A methionine projects from the phosphate-binding loop of bacterial shikimate kinase, the enzyme that phosphorylates shikimate on the way to aromatic amino acids. That enzyme is the target here, and the binder is a 75-residue minibinder. All structures are computer models, and every effect on binding is predicted from them rather than measured.

The target's sequence is: MILKLKRTPGIYVVGFMGAGKSTVGRHLAHHLGWSFFDSDEEIERAEKASIASIFEERGEAEFRRIETEIIRQHVGWIERGRPAVLALGGGAYAQPANRQLLENNGITVWLDCPFELVQQRVAQATHRPLARDPEAFAALYHARRADYGRAAVQVVIESDDPDVTVGAILGHPEFR

The binder starts as: MAKLFTFEELKEVVKSGDPQYVNMVIFKKDENGKPIPVRDLNMRVDEKELKILERIVEKFPDPEGVYFVLIPKDQ

Computed backbone of the complex, before any changes:
Amino acid sequence: MILKLKRTPGIYVVGFMGAGKSTVGRHLAHHLGWSFFDSDEEIERAEKASIASIFEERGEAEFRRIETEIIRQHVGWIERGRPAVLALGGGAYAQPANRQLLENNGITVWLDCPFELVQQRVAQATHRPLARDPEAFAALYHARRADYGRAAVQVVIESDDPDVTVGAILGHPEFR
Amino acid sequence: MAKLFTFEELKEVVKSGDPQYVNMVIFKKDENGKPIPVRDLNMRVDEKELKILERIVEKFPDPEGVYFVLIPKDQ
């Protein structure tokens, strides 16, 4: 399969929790014969510490600086001709500095998972109903759509099969 | 329906010993008292991380505005 890219050989997968960014990203990278990276895993690898401990010990501002530096490093490798898929962790694409790094350095892909499917995928606890606000989770989902909507490519998730989603990504005009 | 877990509720889930993958979300209230999500980040949490998370929650001005969503691995 010959993939035509208009920019560097990078695909940056973004989306709300439950969208399957790492699963779809791994399958996409495998299909292309490219490397796959998850930004949260790369942060923990580089810092030799959990994200929780980074945040607790060094604060949010330093965590976000590290996050941006990890993204910059991977973008730099891709610009030098190392093809990769990078899945972005929660909150990463909401950061303007991170979006700026990705904007002209490959293709950003939003895995747009419908709210109902997100709920199915993240609903786990069954015996402790919290009267605290189902509207609050919906508010988070909708607040993040403005950020994800900045991506160059939007793919609506219609299947639990990641290979169906990979097919939809590669069928998008940006990849022809 | 997706559920926002408090830290105390998360502790009970993690006591099983298996790692949990969570999105920690922080809310603030607007002028009308409506919760607005202002920050979120993903993290992996096991029993060791619970002590760290307790300290994180306690340092926010409104610890009751900090919640967790359990997400499946690789989601």

Can the variant with glycine in place of Asp74 out-bind the starting design? Yes, it is predicted to. In the binder's C-terminal loop, the aspartate rests against the target's Ser22 but also lies near the like-charged Glu41. Glycine gives up the Ser22 contact and keeps the backbone hydrogen bonds to the target's Thr23, so relief of charge repulsion may explain the gain. This variant becomes the working design.

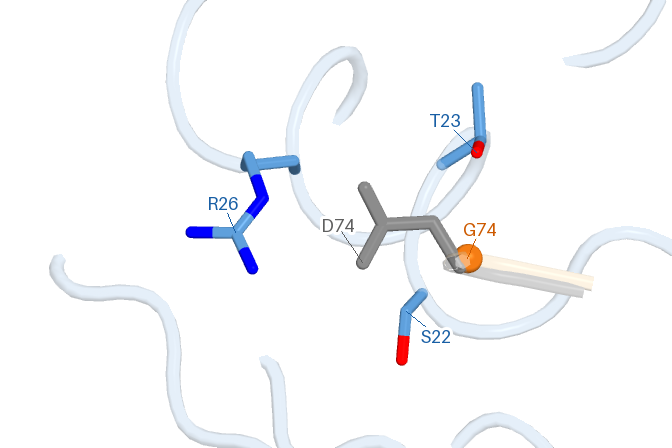
Glycine (new, orange) in place of Asp74 (old, gray), with the target's Ser22, Thr23 and Arg26 in blue. Each close-up shows one of several predicted models, with close polar atoms joined by dashes; the description keeps to bonds found in a majority of the models.

How would you characterise lysine in place of Met1 together with leucine in place of Arg55? Predicted binding is impaired. The binder's first residue goes from grazing the target's Gln119, Gln124 and Pro134 to resting on Pro134. In the second helix, leucine still meets the target's Glu56 but cannot keep arginine's salt bridge, a plausible cost. Both edits are dropped.

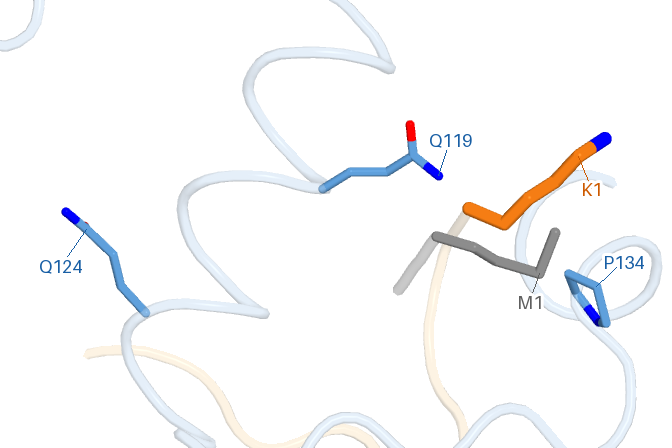
Lysine in place of Met1, near the target's Gln119, Gln124 and Pro134.

Would serine in place of Asp40, with tyrosine in place of Ile56, make the binder better? Probably not; it looks worse in the model. On the binder's second strand, serine reduces a salt bridge with the target's Arg144 to a hydrogen bond. In the second helix, tyrosine keeps isoleucine's contacts with the target's Phe55 and Glu56 but loses Ala52. Either edit could be responsible, and neither is kept.

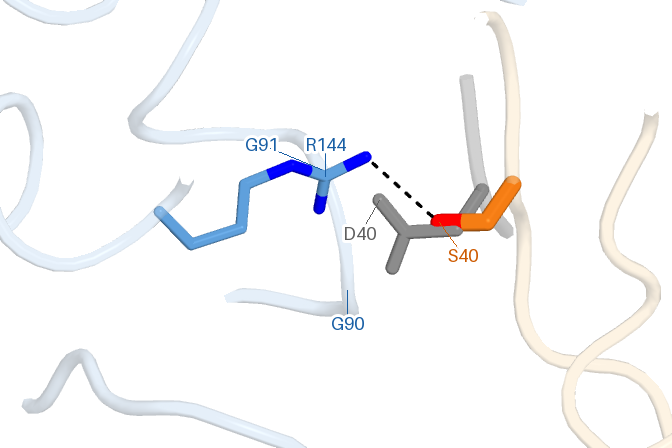
Serine in place of the binder's Asp40, near the target's Gly90, Gly91 and Arg144.

Do tyrosine in place of Asp40 and glutamine in place of Asn42 make this a weaker binder? Yes, weaker by prediction. The tyrosine lies against the target's Met17, Gly90, Gly91, Leu140 and Arg144 and hydrogen-bonds to the Met17 backbone, but the Arg144 salt bridge is gone. Glutamine, like asparagine, only brushes the target. Both trials at position 40 suggest that the charge matters, though neither isolates it. The working design stands.

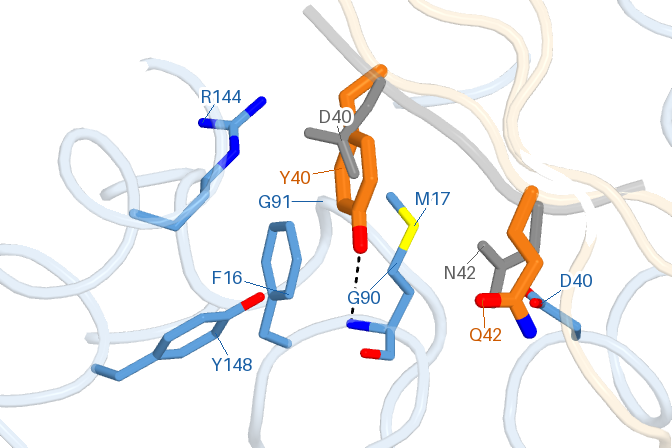
Tyrosine in place of the binder's Asp40 and glutamine in place of Asn42, near the target's Met17, Asp40, Gly90, Gly91 and Arg144.

If the working design acquires valine in place of Leu41 and lysine in place of Ile52, which way does predicted binding move? Upward, most likely. Valine, on the second strand, preserves leucine's hydrophobic contacts with the target's Phe55 and Phe63. Lysine, in the second helix, gives up the target's Ala52, stays against Ser53 and Glu56, and adds a hydrogen bond to Ser53, so it may suit this polar edge better. The binder's Asp40 also gains a hydrogen bond to the target's Gly91 backbone. The credit cannot be divided, and both edits carry forward.

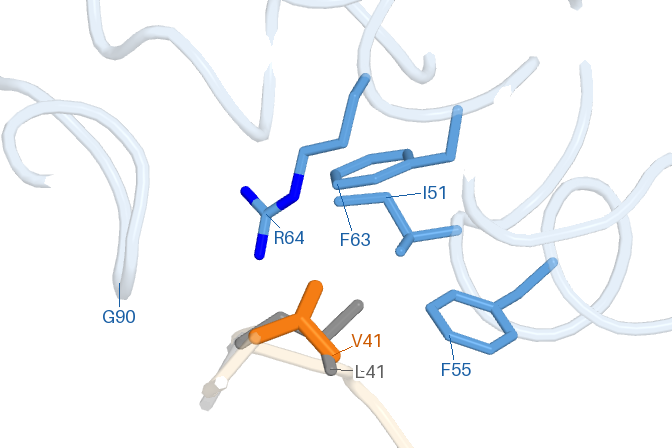
Valine in place of Leu41, near the target's Ile51, Phe55 and Phe63.

Good or bad for binding: proline in place of Glu12? Neither, the prediction says. This glutamate in the binder's first helix only skims the target's Arg128, and proline makes no lasting contact, so there is probably little to lose. The edit is set aside.

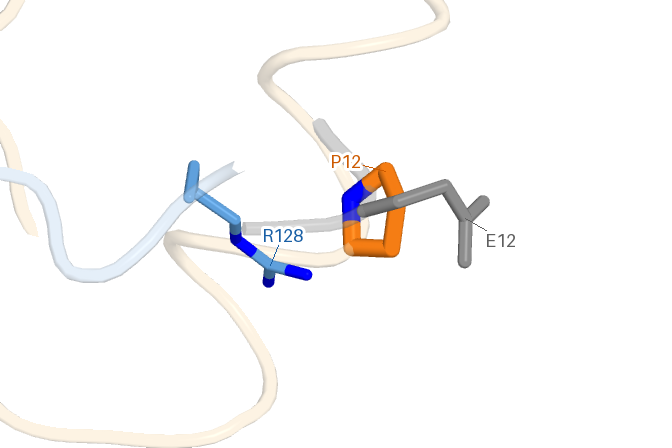
Proline in place of Glu12, near the target's Arg128.

Can glutamine in place of Val41, with arginine in place of Asn42, beat the working design? No, it is predicted to fall short. Glutamine keeps both phenylalanine contacts, reaches the target's Ile51 and hydrogen-bonds to its Asp40 and Arg64. Arginine forms a salt bridge with the target's Asp38. Meanwhile the binder's Asp40 loses its bond to Gly91. Burying polar groups beside an aromatic patch may cost more than the new bonds repay. Neither edit stays.

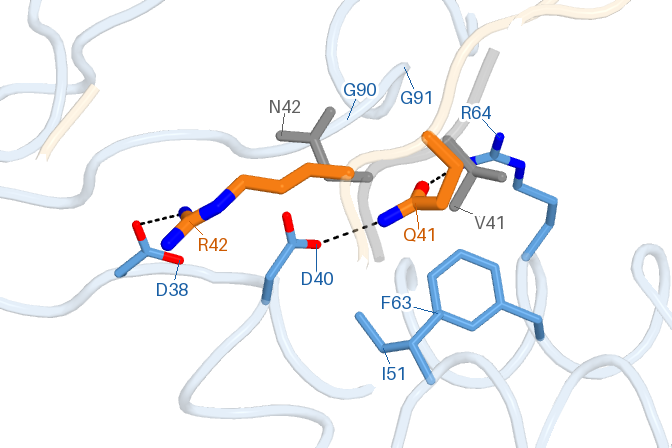
Glutamine in place of Val41 and arginine in place of Asn42, near the target's Asp38, Asp40, Ile51, Phe63 and Arg64.

What is the outcome of glutamate in place of Lys3 plus serine in place of Arg39? Predicted binding improves. In the binder's N-terminal loop, lysine sits near the like-charged Arg132 of the target, whereas glutamate lightly touches Arg128, Pro129 and Leu130. On the second strand, serine trades a salt bridge with the target's Glu60 for hydrogen bonds to both Glu60 and Arg64. A small hydroxyl may fit well between these opposite charges, though its share of the gain is unknown. Both edits join the working design.

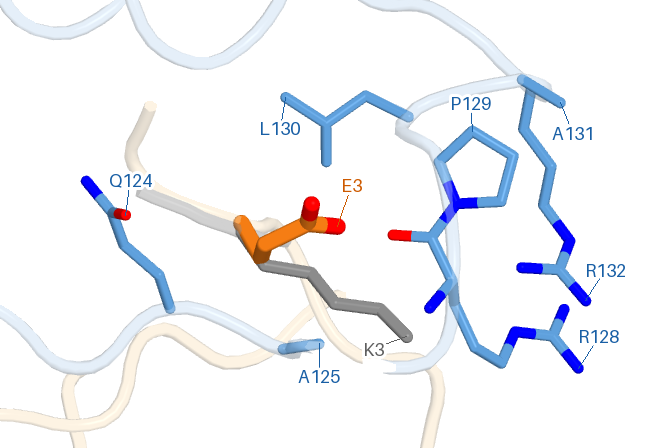
Glutamate in place of Lys3, near the target's Arg128, Pro129, Leu130 and Arg132.

Would arginine in place of Glu3, with arginine in place of Tyr67, improve the binder? Probably not; predicted binding looks unchanged. Arg3 settles against the target's Gln124. On the third strand, Arg67 exchanges tyrosine's contact with the target's Arg132 for a salt bridge to Asp133. The effects may cancel, or position 3 may simply tolerate either charge. The pair is left out.

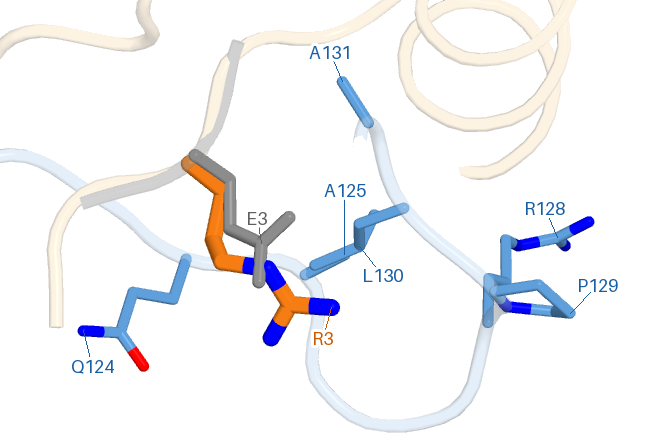
Arginine in place of Glu3, near the target's Gln124, Arg128, Pro129 and Leu130.

Might leucine in place of Asn42 and leucine in place of Lys52 weaken the binder? Yes, the model makes it weaker. Position 42 remains in only glancing contact. Leu52 lies against the target's Ala52, Ser53 and Glu56, much as the original isoleucine does, and cannot hydrogen-bond to Ser53. This supports a preference for lysine there, although the edit at 42 may contribute. Both are discarded.

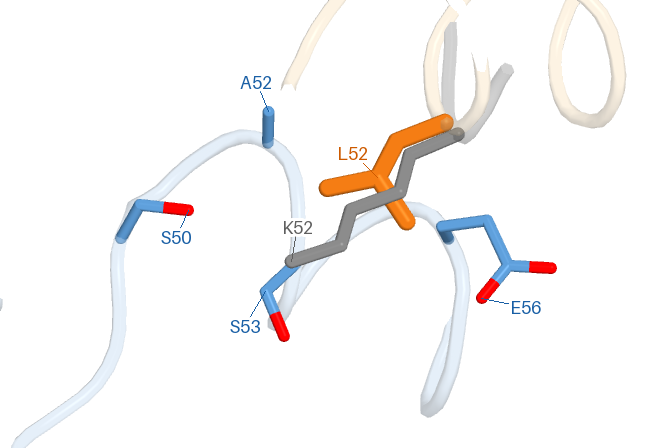
Leucine in place of Lys52, near the target's Ser50, Ala52, Ser53 and Glu56.

Suppose the working design takes isoleucine in place of Val13: where does predicted binding go? Probably nowhere; it stays flat. Valine, in the first helix, has no persistent contact with the target, and the extra carbon just reaches its Arg128, apparently too lightly to matter. Valine remains.

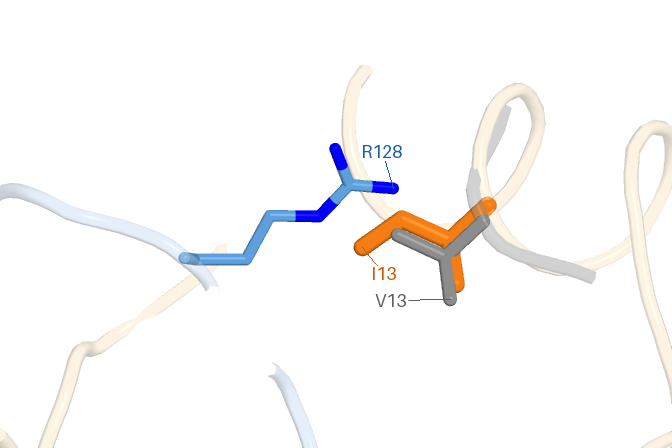
Isoleucine in place of Val13, near the target's Arg128.

Is leucine in place of Pro35 good or bad for binding? Good, by prediction. Proline, on the second strand, hardly reaches the target's Asp133 and Ala139. Leucine nestles against Asp133 and Ala136, and its backbone hydrogen-bonds to Asp133. The likely advantages are a longer hydrophobic side chain and a backbone NH, which proline lacks. The binder's Ala2 also gains a backbone hydrogen bond with the target's Ala125. The edit is carried forward.

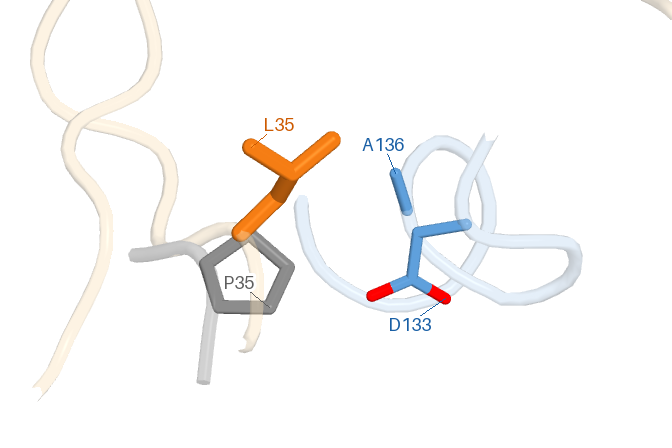
Leucine in place of Pro35, near the target's Asp133 and Ala136.

Can the variant with isoleucine in place of Phe5 out-bind the working design? No, the prediction is a tie. The ring, in the N-terminal loop, lies on the target's Ala123, Gln124 and Ala125, while isoleucine only grazes Arg132. That loop contact seems dispensable, or is offset by a hydrogen bond gained between the binder's Gln75 and the target's Gly20 backbone. Phenylalanine stays.

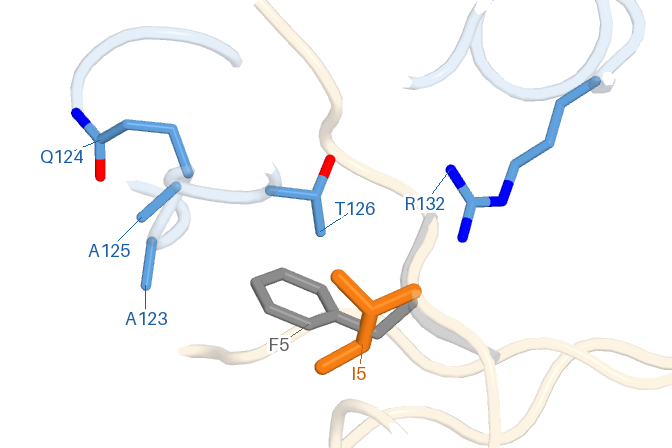
Isoleucine in place of Phe5, near the target's Ala123, Gln124, Ala125 and Arg132.

How does phenylalanine in place of Asn23 fare? Predicted binding is severely impaired. Asparagine, on the binder's first strand, sits against the target's Met17, and phenylalanine touches both Met17 and Gly90. The binder's N-terminus also shifts, with Ala2 and Glu3 losing hydrogen bonds to the target's Ala125 and Gln119. The ring may crowd this spot, but the contacts alone do not explain so large a drop. The edit is rejected.

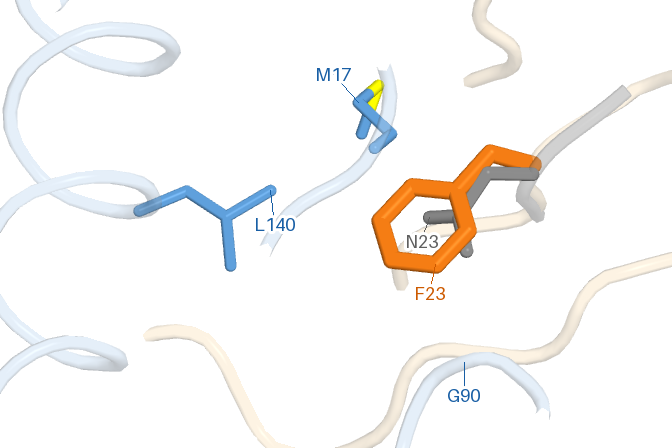
Phenylalanine in place of Asn23, near the target's Met17, Gly90 and Leu140.

Would proline in place of Val25, with asparagine in place of Ser39, make a better binder? Probably not; the prediction looks far worse. In the working design, valine on the first strand contacts the target's Leu140, and serine bonds to its Glu60 and Arg64. The variant cannot be placed reliably on the target, so its contacts are unknown. Proline may disrupt the binder's sheet, but asparagine cannot be ruled out. Neither is adopted.

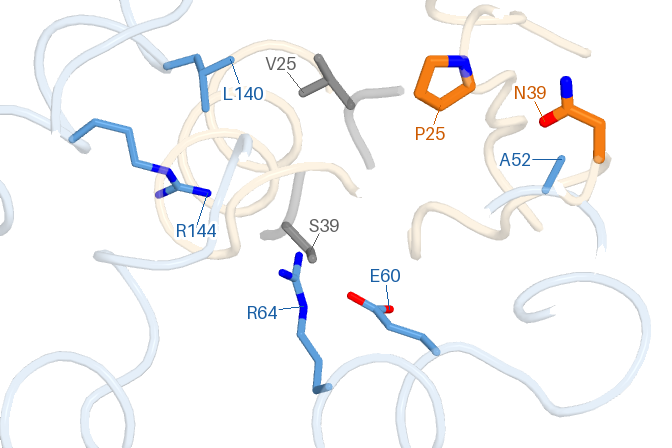
Asparagine in place of Ser39 and proline in place of Val25, laid onto the earlier design's pose near the target's Glu60, Arg64 and Leu140.

Does lysine in place of Gln75 leave the binder weaker? Not weaker, just equivalent in the prediction. The terminal glutamine makes backbone hydrogen bonds with the target's Gly18, Ala19 and Gly20, plus a hydrogen bond to Arg121. Lysine keeps the Gly18 bond and exchanges the others for salt bridges with the target's Asp38 and Asp40, seemingly an even trade. Glutamine is retained.

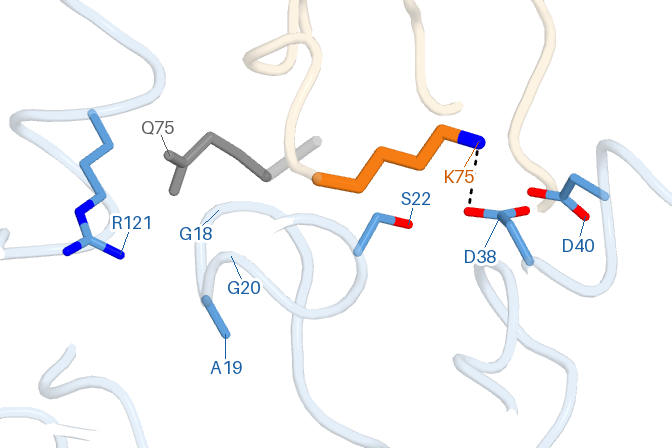
Lysine in place of Gln75, near the target's Gly18, Ala19, Gly20, Asp38, Asp40 and Arg121.

The best design overall carries Glu3, Leu35, Ser39, Val41, Lys52 and Gly74. It is predicted to bind far better than the starting design, and its interface is modelled with confidence.

Its sequence is: MAELFTFEELKEVVKSGDPQYVNMVIFKKDENGKLIPVSDVNMRVDEKELKKLERIVEKFPDPEGVYFVLIPKGQ

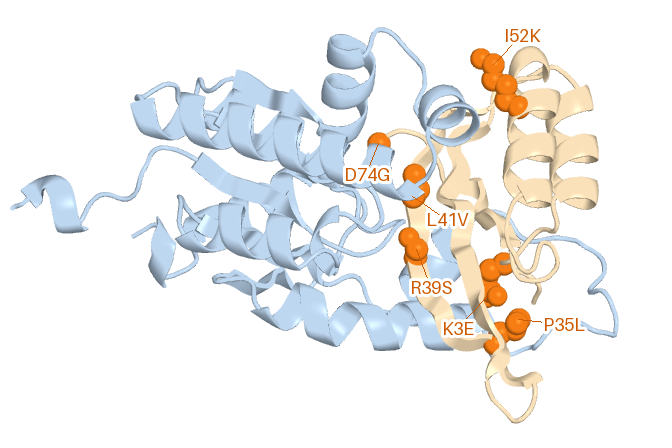
The final complex, with the target pale blue, the binder pale orange and the side chains that differ from the start as orange spheres.

For this target, the predictions favor an interface built around the binder's second strand. It carries leucine at 35 against the target's Asp133 and Ala136, a small hydroxyl at 39 between Glu60 and Arg64, aspartate at 40 for Arg144, and a compact hydrophobic residue at 41 against Phe55 and Phe63. On the second helix they favor lysine at 52 for the target's Ser53, arginine at 55 for Glu56, and isoleucine at 56 beside Phe55. On the first strand they favor keeping Asn23 against the target's Met17 and Val25 against Leu140. At the tail, they favor glycine over an acid at 74, near the target's Glu41.

The predictions weigh most heavily against an aromatic ring at 23, and against proline at 25 combined with asparagine at 39. Variants that remove the charge at 40, 52 or 55, or make 41 polar, also fare worse, though each carries a second edit. Binder positions 5, 12, 13 and 75 tolerate the replacements tried, and extra contacts alone do not ensure stronger predicted binding.